# Mutating a helical minibinder against a cellobiose-specific PTS IIA component

The target is the cellobiose-specific IIA component of a phosphotransferase system (PTS) from Bacillota, part of the machinery that couples sugar uptake to phosphorylation. The site is a mostly helical surface with an adjoining loop, and the binder is an 86-residue minibinder.

Target sequence: MSEKEKKVLEETEESPLVPVAMQIIMHAGDARLRITDALKSAKQFDFKRADEEMKEAKHEITLAHNCQTEIIQDEASGISYGFSLLFAHAQDTMMTINSEVRMAYEIIDVLKLINEKIS

Starting binder: DDDDDEEEDRQWLLMLQLRLRNSIRGAREVIAAGSSATPEAIAIAITSLSTGLGYLRWFPQFLEDPEMRRLIREARRLIAELRRMQ

The two are predicted to dock like this:
Amino acid sequence: MSEKEKKVLEETEESPLVPVAMQIIMHAGDARLRITDALKSAKQFDFKRADEEMKEAKHEITLAHNCQTEIIQDEASGISYGFSLLFAHAQDTMMTINSEVRMAYEIIDVLKLINEKIS
Amino acid sequence: DDDDDEEEDRQWLLMLQLRLRNSIRGAREVIAAGSSATPEAIAIAITSLSTGLGYLRWFPQFLEDPEMRRLIREARRLIAELRRMQ
């Protein structure tokens, strides 16, 4: 979050966790789009592209994790943020993306087995 | 490779720790409100803590982390106290 964005939030008395939460939600959405594309590619038996798209999804997950690094560092230094339901929602959204990645790999593996049998 | 898997686990550990700390702060605020806490606020605090704890079934390796163990104990203590307020 930029210094200008932090200043605007202070003037409106909103939690600094809100813009971090919004960034996490954005990256989670991008990860979900990559997973959807990977499954589309796998249904066409294009497993090289499906694997590449899953790697792109994992990259978006890394970017989402990076969004919270400053919050973690601030808490380690003794700064205490108030409770944010939106921030909890953002982190819960990331947990659903983790489940979707696990499920997508299982689906891709099944499609690989199907392709072997019909080829 | 193995280094990427370890970094991914570390990132998920940190995210889950932060998720539990956020819920713990919310629970402490509700408890501090005492008789002013609404039934809805109490229910939200319990649900937020329970949801965070529930993720550990997908990350059983995190149960060995000393900070995670501290957070689990505190979350469980707060749930018990919030239930007494209901």
């Amino acid at each position: 979050m930029s210094e200008k964005e932090k200043k605007v939030l202070e003037e409106t008395e909103e939690s600094p966790l809100v813009p971090v939460a919004m960034q996490i939600i954005m990256h989670a959405g991008d990860a979900r789009l990559r997973i959807t594309d990977a499954l589309k590619s796998a249904k066409q038996f294009d497993f090289k592209r499906a694997d590449e798209e899953m790697k792109e999804a994992k990259h978006e997950i890394t970017l989402a994790h990076n969004c919270q690094t400053e919050i973690i560092q601030d808490e380690a230094s003794g700064i205490s943020y108030g409770f944010s339901l939106l921030f909890a929602h953002a982190q819960d959204t990331m947990m659903t993306i983790n489940s979707e990645v696990r499920m997508a790999y299982e689906i891709i593996d099944v499609l690989k087995l199907i392709n072997e049998k019909i080829s | 490779d193995d280094d990427d898997d370890e970094e991914e686990d570390r990132q998920w550990l940190l995210m889950l720790q932060l998720r539990l700390r956020n819920s713990i702060r919310g629970a402490r605020e509700v408890i501090a409100a005492g008789s002013s806490a609404t039934p809805e606020a109490i229910a939200i605090a319990i649900t937020s803590l329970s949801t965070g704890l529930g993720y550990l079934r997908w990350f059983p390796q995190f149960l060995e982390d000393p900070e995670m163990r501290r957070l689990i104990r505190e979350a469980r203590r707060l749930i018990a106290e919030l239930r007494r307020m209901q």

All structures and outcomes here are computed predictions of the interface, with no experiment behind them.

On the target, I61, H65, M94 and M95 form one patch and I71, I72 and F87 another, next to the loop carrying Y81 and F83. The site's charges include K58, E75, D92 and R102. The binder lays helix 1 along this surface, from E8 to R25, with further contacts from Y55 and W58 in helix 2 and F59 in the following loop. Each step mutates the running best and is compared with it.

## Step 1: T38→S

T38→S leaves predicted binding about where it was. This binder loop residue has no steady contact with the target as threonine or serine, so the missing methyl group has little to affect. The starting design remains the running best.

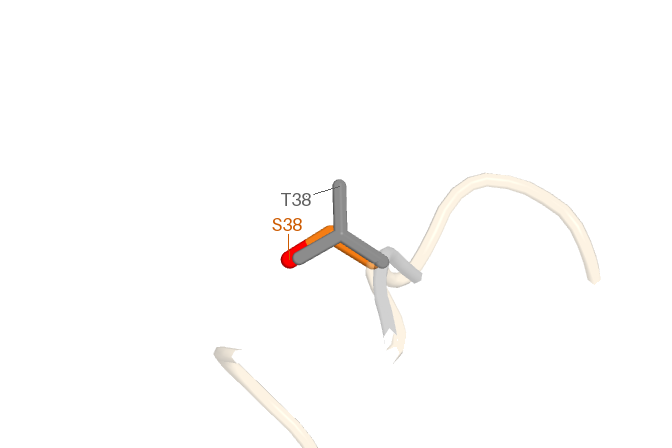
T38→S, with the old side chain gray and the new one orange; target residues, blue in close-ups, are too distant to be drawn here. Throughout, dashed lines are the polar contacts of just the one model drawn; the text counts only contacts that most of the models share.

## Step 2: Q11→L + W12→Y

Q11→L + W12→Y, both in helix 1, brings neither a predicted gain nor a loss and is set aside. Leucine rests against target H65, as glutamine did. Tyrosine covers the same target residues as tryptophan (I61, H65, M94, M95 and N98) and adds a hydrogen bond to the M94 backbone. Elsewhere, binder D5 gains a salt bridge to target K58, while binder W58 loses its backbone hydrogen bond to target R102.

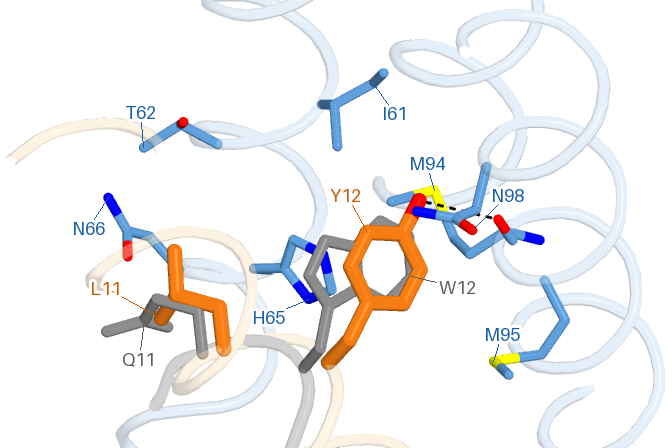
Q11→L + W12→Y beside target I61, H65, M94, M95 and N98.

## Step 3: W12→Y

Alone, W12→Y again makes no real predicted difference. The tyrosine hydrogen bonds to the backbone of target M94 but gives up target I61, and binder W58 again loses its bond to target R102. The new polar contact may simply offset these losses. Tryptophan stays.

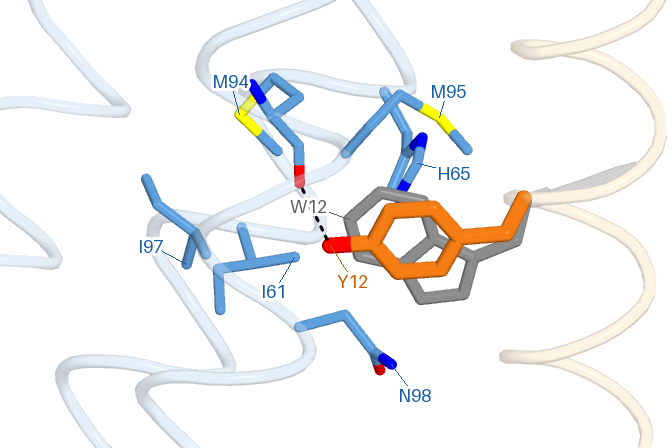
W12→Y among target I61, H65, M94, M95 and N98.

## Step 4: Q11→R + S48→A

Q11→R + S48→A gives a predicted gain and becomes the running best. Arginine keeps the contact with target H65. In helix 2, serine only grazed target F83, whereas alanine packs against it. A methyl group plausibly suits that aromatic ring better than a hydroxyl, but the mutations arrive together and neither can claim the credit.

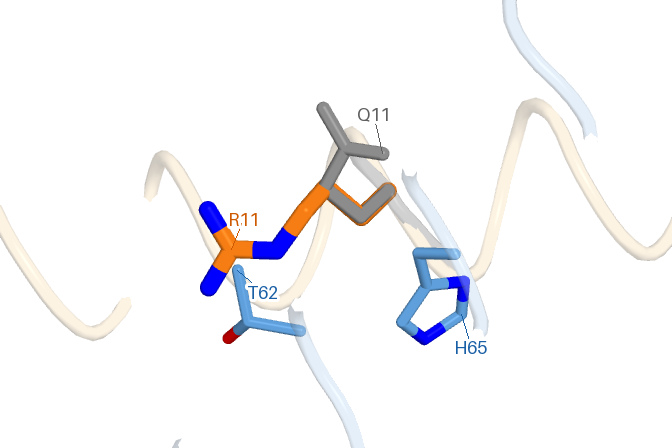
Q11→R next to target T62 and H65.

## Step 5: L18→A + R21→M

A predicted loss follows L18→A + R21→M, and this helix 1 pair is dropped. Leucine lay against target Q68, I71 and F87; alanine only brushes Q68 and Q91. Methionine cannot replace the arginine's salt bridge to target E75, and binder M15 also loses its contact with target Q91. Stripping cover from a hydrophobic patch is a likely cost, though the lost charge may contribute.

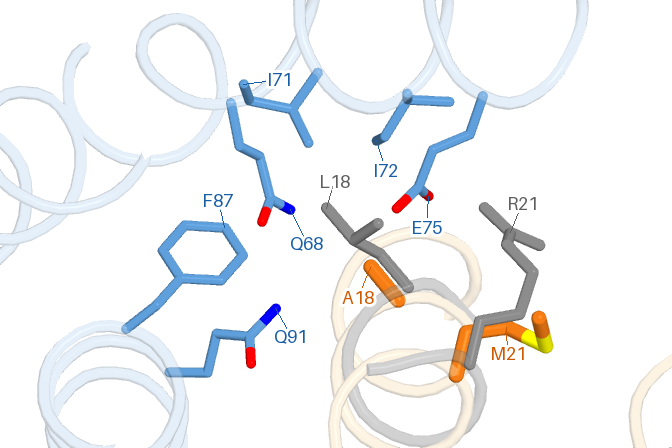
L18→A + R21→M with target Q68, I71, I72, E75 and F87.

## Step 6: L18→R + R21→Q

With L18→R + R21→Q the predicted loss is large, and the running best stands. The binder can no longer be placed reliably, so there are no new contacts to read. The old ones suggest that a charge is being pushed against target I71 and F87 just as the salt bridge to target E75 is removed.

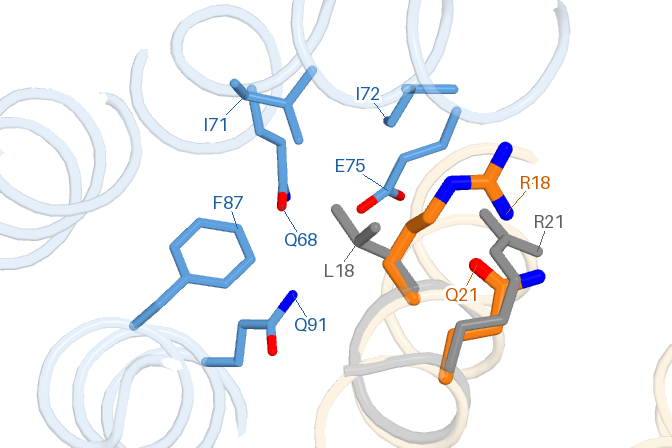
L18→R + R21→Q, shown with target I71, I72, E75 and F87.

## Step 7: E8→L + R21→Y

E8→L + R21→Y comes out as a predicted loss and is not kept. Helix 1 gives up salt bridges from E8 to target K58 and from R21 to target E75. Little replaces them at those positions: leucine skims target I61, T62 and H65, and tyrosine finds no steady partner. Other contacts shift along the helix, including a new hydrogen bond from binder R11 to target N66, so the cause is hard to localize.

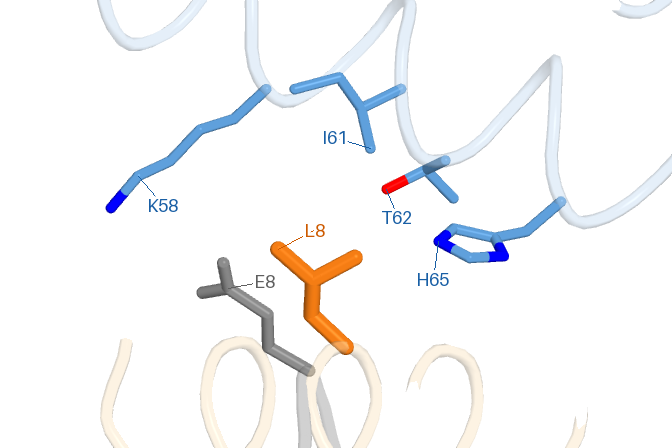
E8→L near target K58, I61, T62 and H65.

## Step 8: W12→F + A48→S

W12→F + A48→S produces a predicted loss, so the binder keeps W12 and A48. Phenylalanine holds most of the tryptophan's contacts but loses target M94, and serine only lightly meets target F83 and A88. The result fits a preference for alanine at binder position 48, as step 4 does, but the smaller ring could equally be responsible.

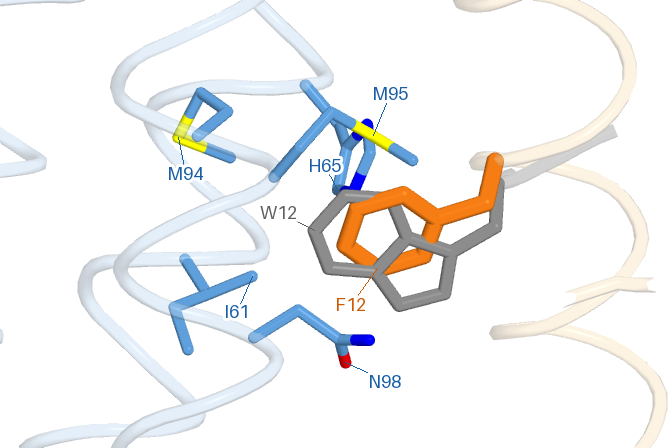
W12→F with target I61, H65, M94, M95 and N98.

## Step 9: N22→L

N22→L delivers a large predicted gain and is carried forward. In helix 1, asparagine touched target F83 and F87 and hydrogen bonded to the S84 backbone. Leucine gives up that bond and settles against target L17, Y81 and F87, while binder R25 picks up target S80.

As a lone mutation, this one earns the credit. The likely reason is that these largely aromatic surroundings reward a nonpolar side chain, whereas an amide must shed water to enter them and its hydrogen bond may not repay that cost.

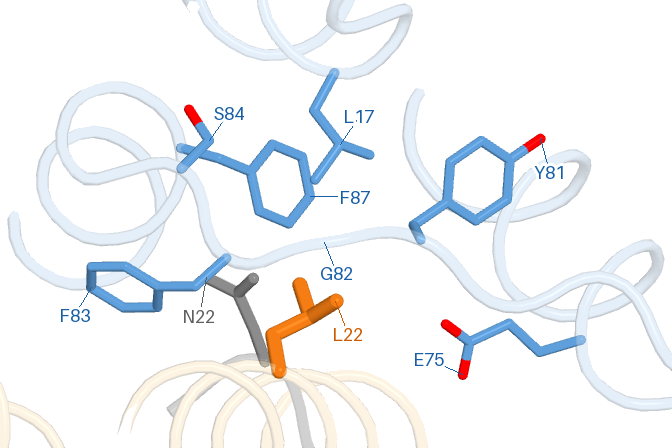
N22→L amid target L17, Y81, F83, S84 and F87.

## Step 10: L18→R + R25→K

L18→R + R25→K causes a large predicted loss and is discarded. No dependable model of the complex emerges. Beforehand, binder L18 covered target I71 and F87, while R25, further along helix 1, paired with target E75 and bonded to the Y81 backbone. Lysine keeps the charge but offers less hydrogen bonding. Since step 6 shares L18→R and fares as badly, that mutation is the main suspect, although it is never tested alone.

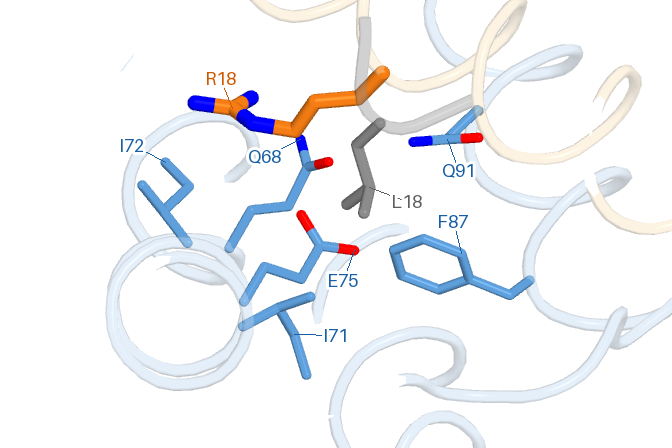
L18→R with target Q68, I71, I72 and F87.

## Step 11: L14→Q + T38→S

The prediction holds level for L14→Q + T38→S, and neither is adopted. In helix 1, glutamine leans on target I72, which leucine hardly reached, while the binder's loop serine makes no lasting contact. The extra packing brings no evident benefit.

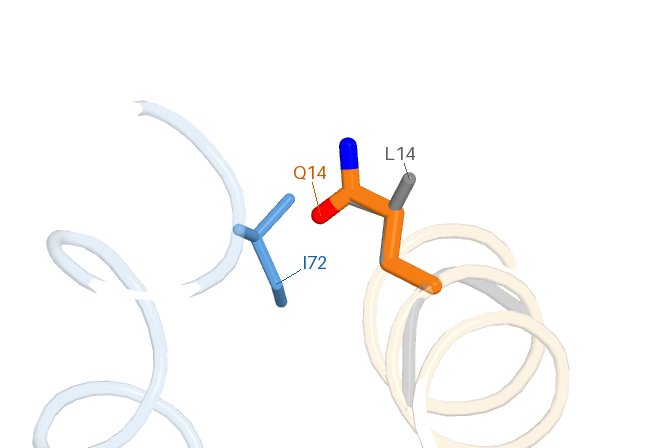
L14→Q beside target I72.

## Step 12: T38→S

Tried alone on the current running best, T38→S is once more neutral in prediction. Neither side chain engages the target, and threonine remains.

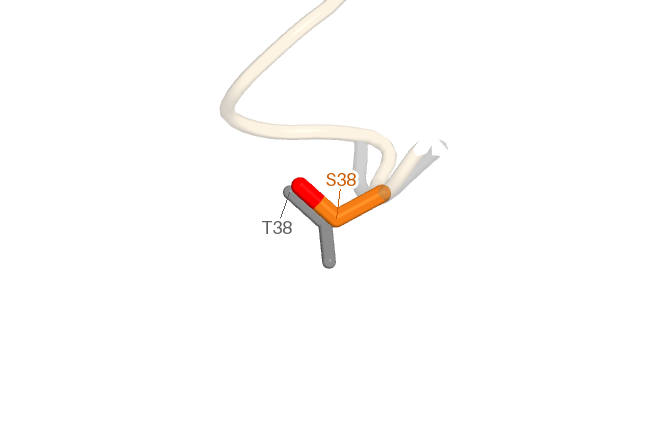
T38→S, with no target residue near enough to be drawn.

## Step 13: S36→D + T38→S

S36→D + T38→S leaves predicted binding essentially unchanged and is not retained. Both binder loop positions lack steady target contacts before and after, so the added negative charge apparently finds nothing to pair with.

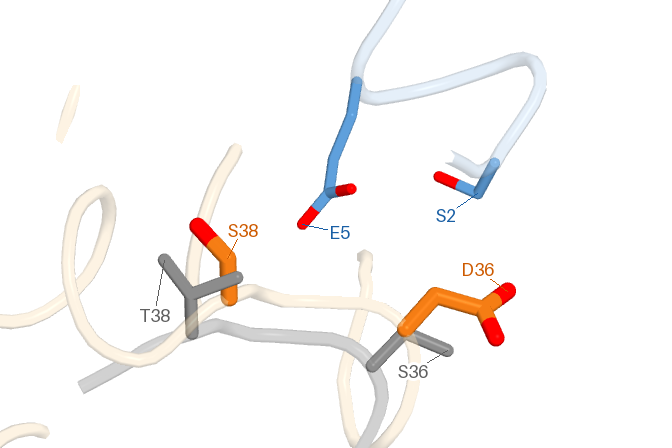
S36→D + T38→S with target S2 and E5.

## Step 14: W58→Q + L78→V

W58→Q + L78→V yields a predicted gain and makes a new running best. The helix 2 tryptophan lay against target S99 and R102; glutamine only grazes these, along with M95 and N98. Binder position 78, in helix 4, has no steady target contact in either form. Meanwhile binder R19 regains packing with target A88, and binder L22 loses target L17. These contacts do not explain the gain, and the two mutations cannot be separated.

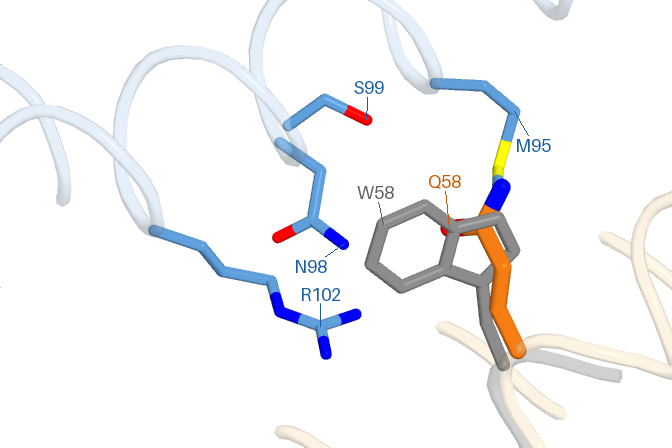
W58→Q near target M95, N98, S99 and R102.

## Step 15: Y55→L

Little changes in predicted binding with Y55→L, so tyrosine stays in helix 2. It hydrogen bonded to target D92 and packed against D92 and M95, and leucine keeps only M95. Helix 1 contacts also adjust, with binder L16 reaching target M95. Either the hydroxyl's bond is worth little or those adjustments make up for it.

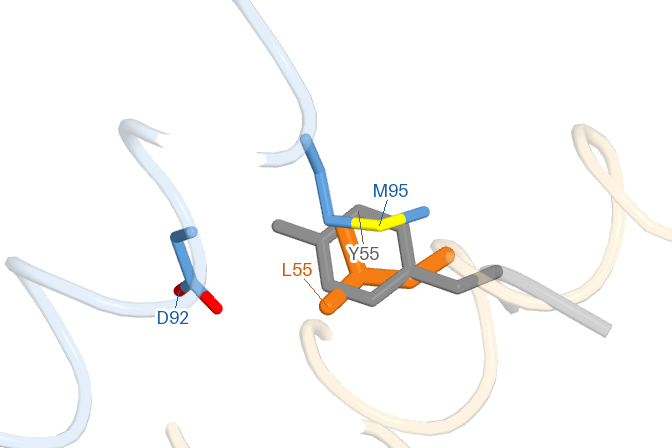
Y55→L beside target D92 and M95.

## Step 16: R19→N + R21→N

R19→N + R21→N is a predicted draw, and the running best keeps both helix 1 arginines. Binder N19 loses target A88 and the salt bridge to D92, but still packs against target Q91 and now hydrogen bonds to it. Binder N21 loses the bridge to target E75. New packing, including binder L16 and Q58 against target M95, may compensate.

Binder R21 thus looks dispensable here. That points toward the mutations at binder positions 18 and 8 in steps 5 to 7, with the caution that the background and the replacements differ.

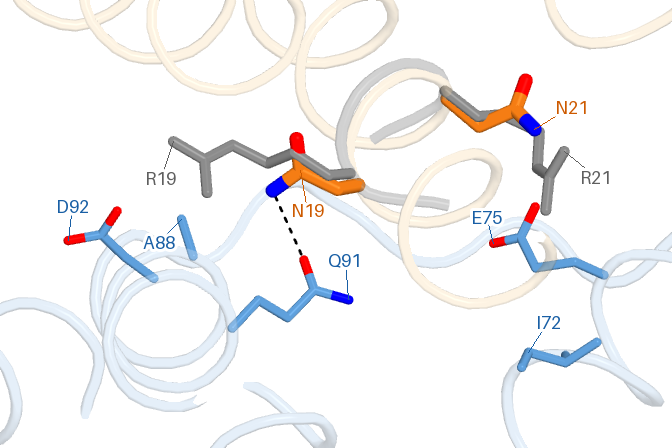
R19→N + R21→N with target E75, A88, Q91 and D92.

## Step 17: Q58→E

Q58→E shows no clear predicted gain or loss and is left behind. Glutamate forms a salt bridge with target R102, which glutamine scarcely touched. The charges match, but the attraction may do no more than pay for the water each one displaces.

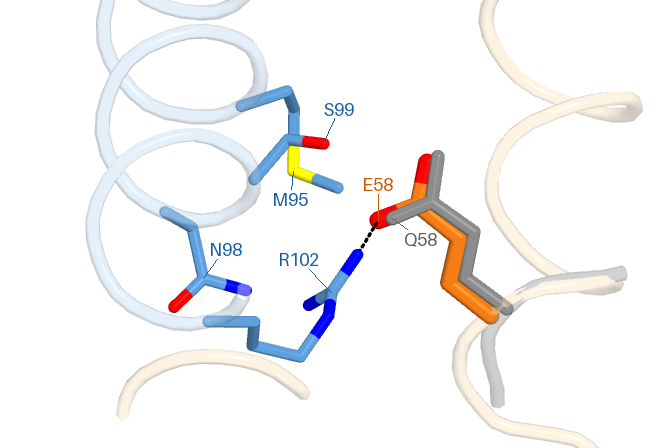
Q58→E with target M95, N98, S99 and R102.

## Step 18: M15→R + L16→W

The result of M15→R + L16→W is a large predicted loss, and the pair is rejected. The binder's placement becomes too uncertain to interpret. In helix 1, M15 had nestled among target H65, Q68, Q91, M94 and M95, while L16 just reached M95. Burying a charge in the methionine's place is probably costly, though the bulky tryptophan could also disrupt the fit.

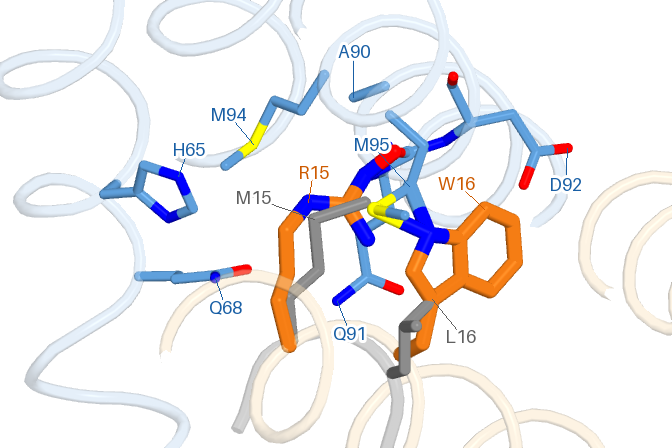
M15→R + L16→W with target H65, Q68, Q91, M94 and M95.

## The resulting design

The best design overall comes from step 14 and carries Q11→R + N22→L + S48→A + W58→Q + L78→V. It shows a large predicted gain over the start, with a confidently modelled interface.

Final binder: DDDDDEEEDRRWLLMLQLRLRLSIRGAREVIAAGSSATPEAIAIAITALSTGLGYLRQFPQFLEDPEMRRLIREARRVIAELRRMQ

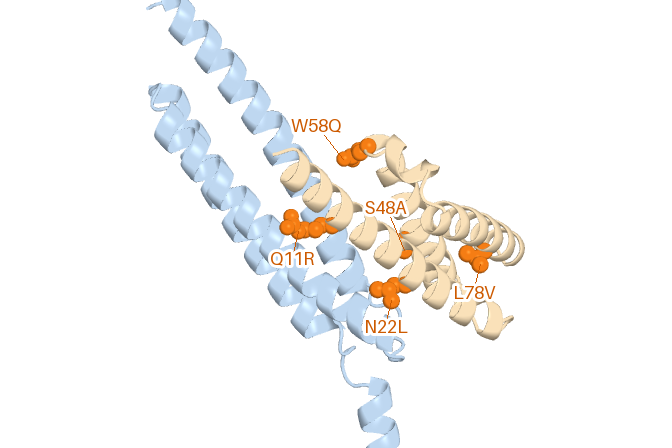
The whole final complex, with the target pale blue, the binder pale orange and side chains that differ from the start as orange spheres.

## What this target wants from a binder

The predictions favor a hydrophobic stripe along binder helix 1: tryptophan or tyrosine at 12 and methionine at 15 over target H65, M94 and M95, leucine at 18 over target I71, I72 and F87, and leucine at 22 against target Y81 and F87. The evidence is cleanest for binder L22. Binder A48 against target F83 also looks favorable, although, like R11, Q58 and V78, it enters only as half of a pair.

Around that stripe, the predictions support keeping binder E8 opposite target K58 and binder R25 opposite target E75, though neither is tested alone. They tolerate asparagines at binder positions 19 and 21, leucine at 55 and glutamate at 58, and are indifferent to the loop mutations at 36 and 38, so an extra salt bridge or hydrogen bond need not help. Judging from paired mutations, the changes to avoid are shrinking binder L18 and, above all, placing arginine at binder position 15 or 18.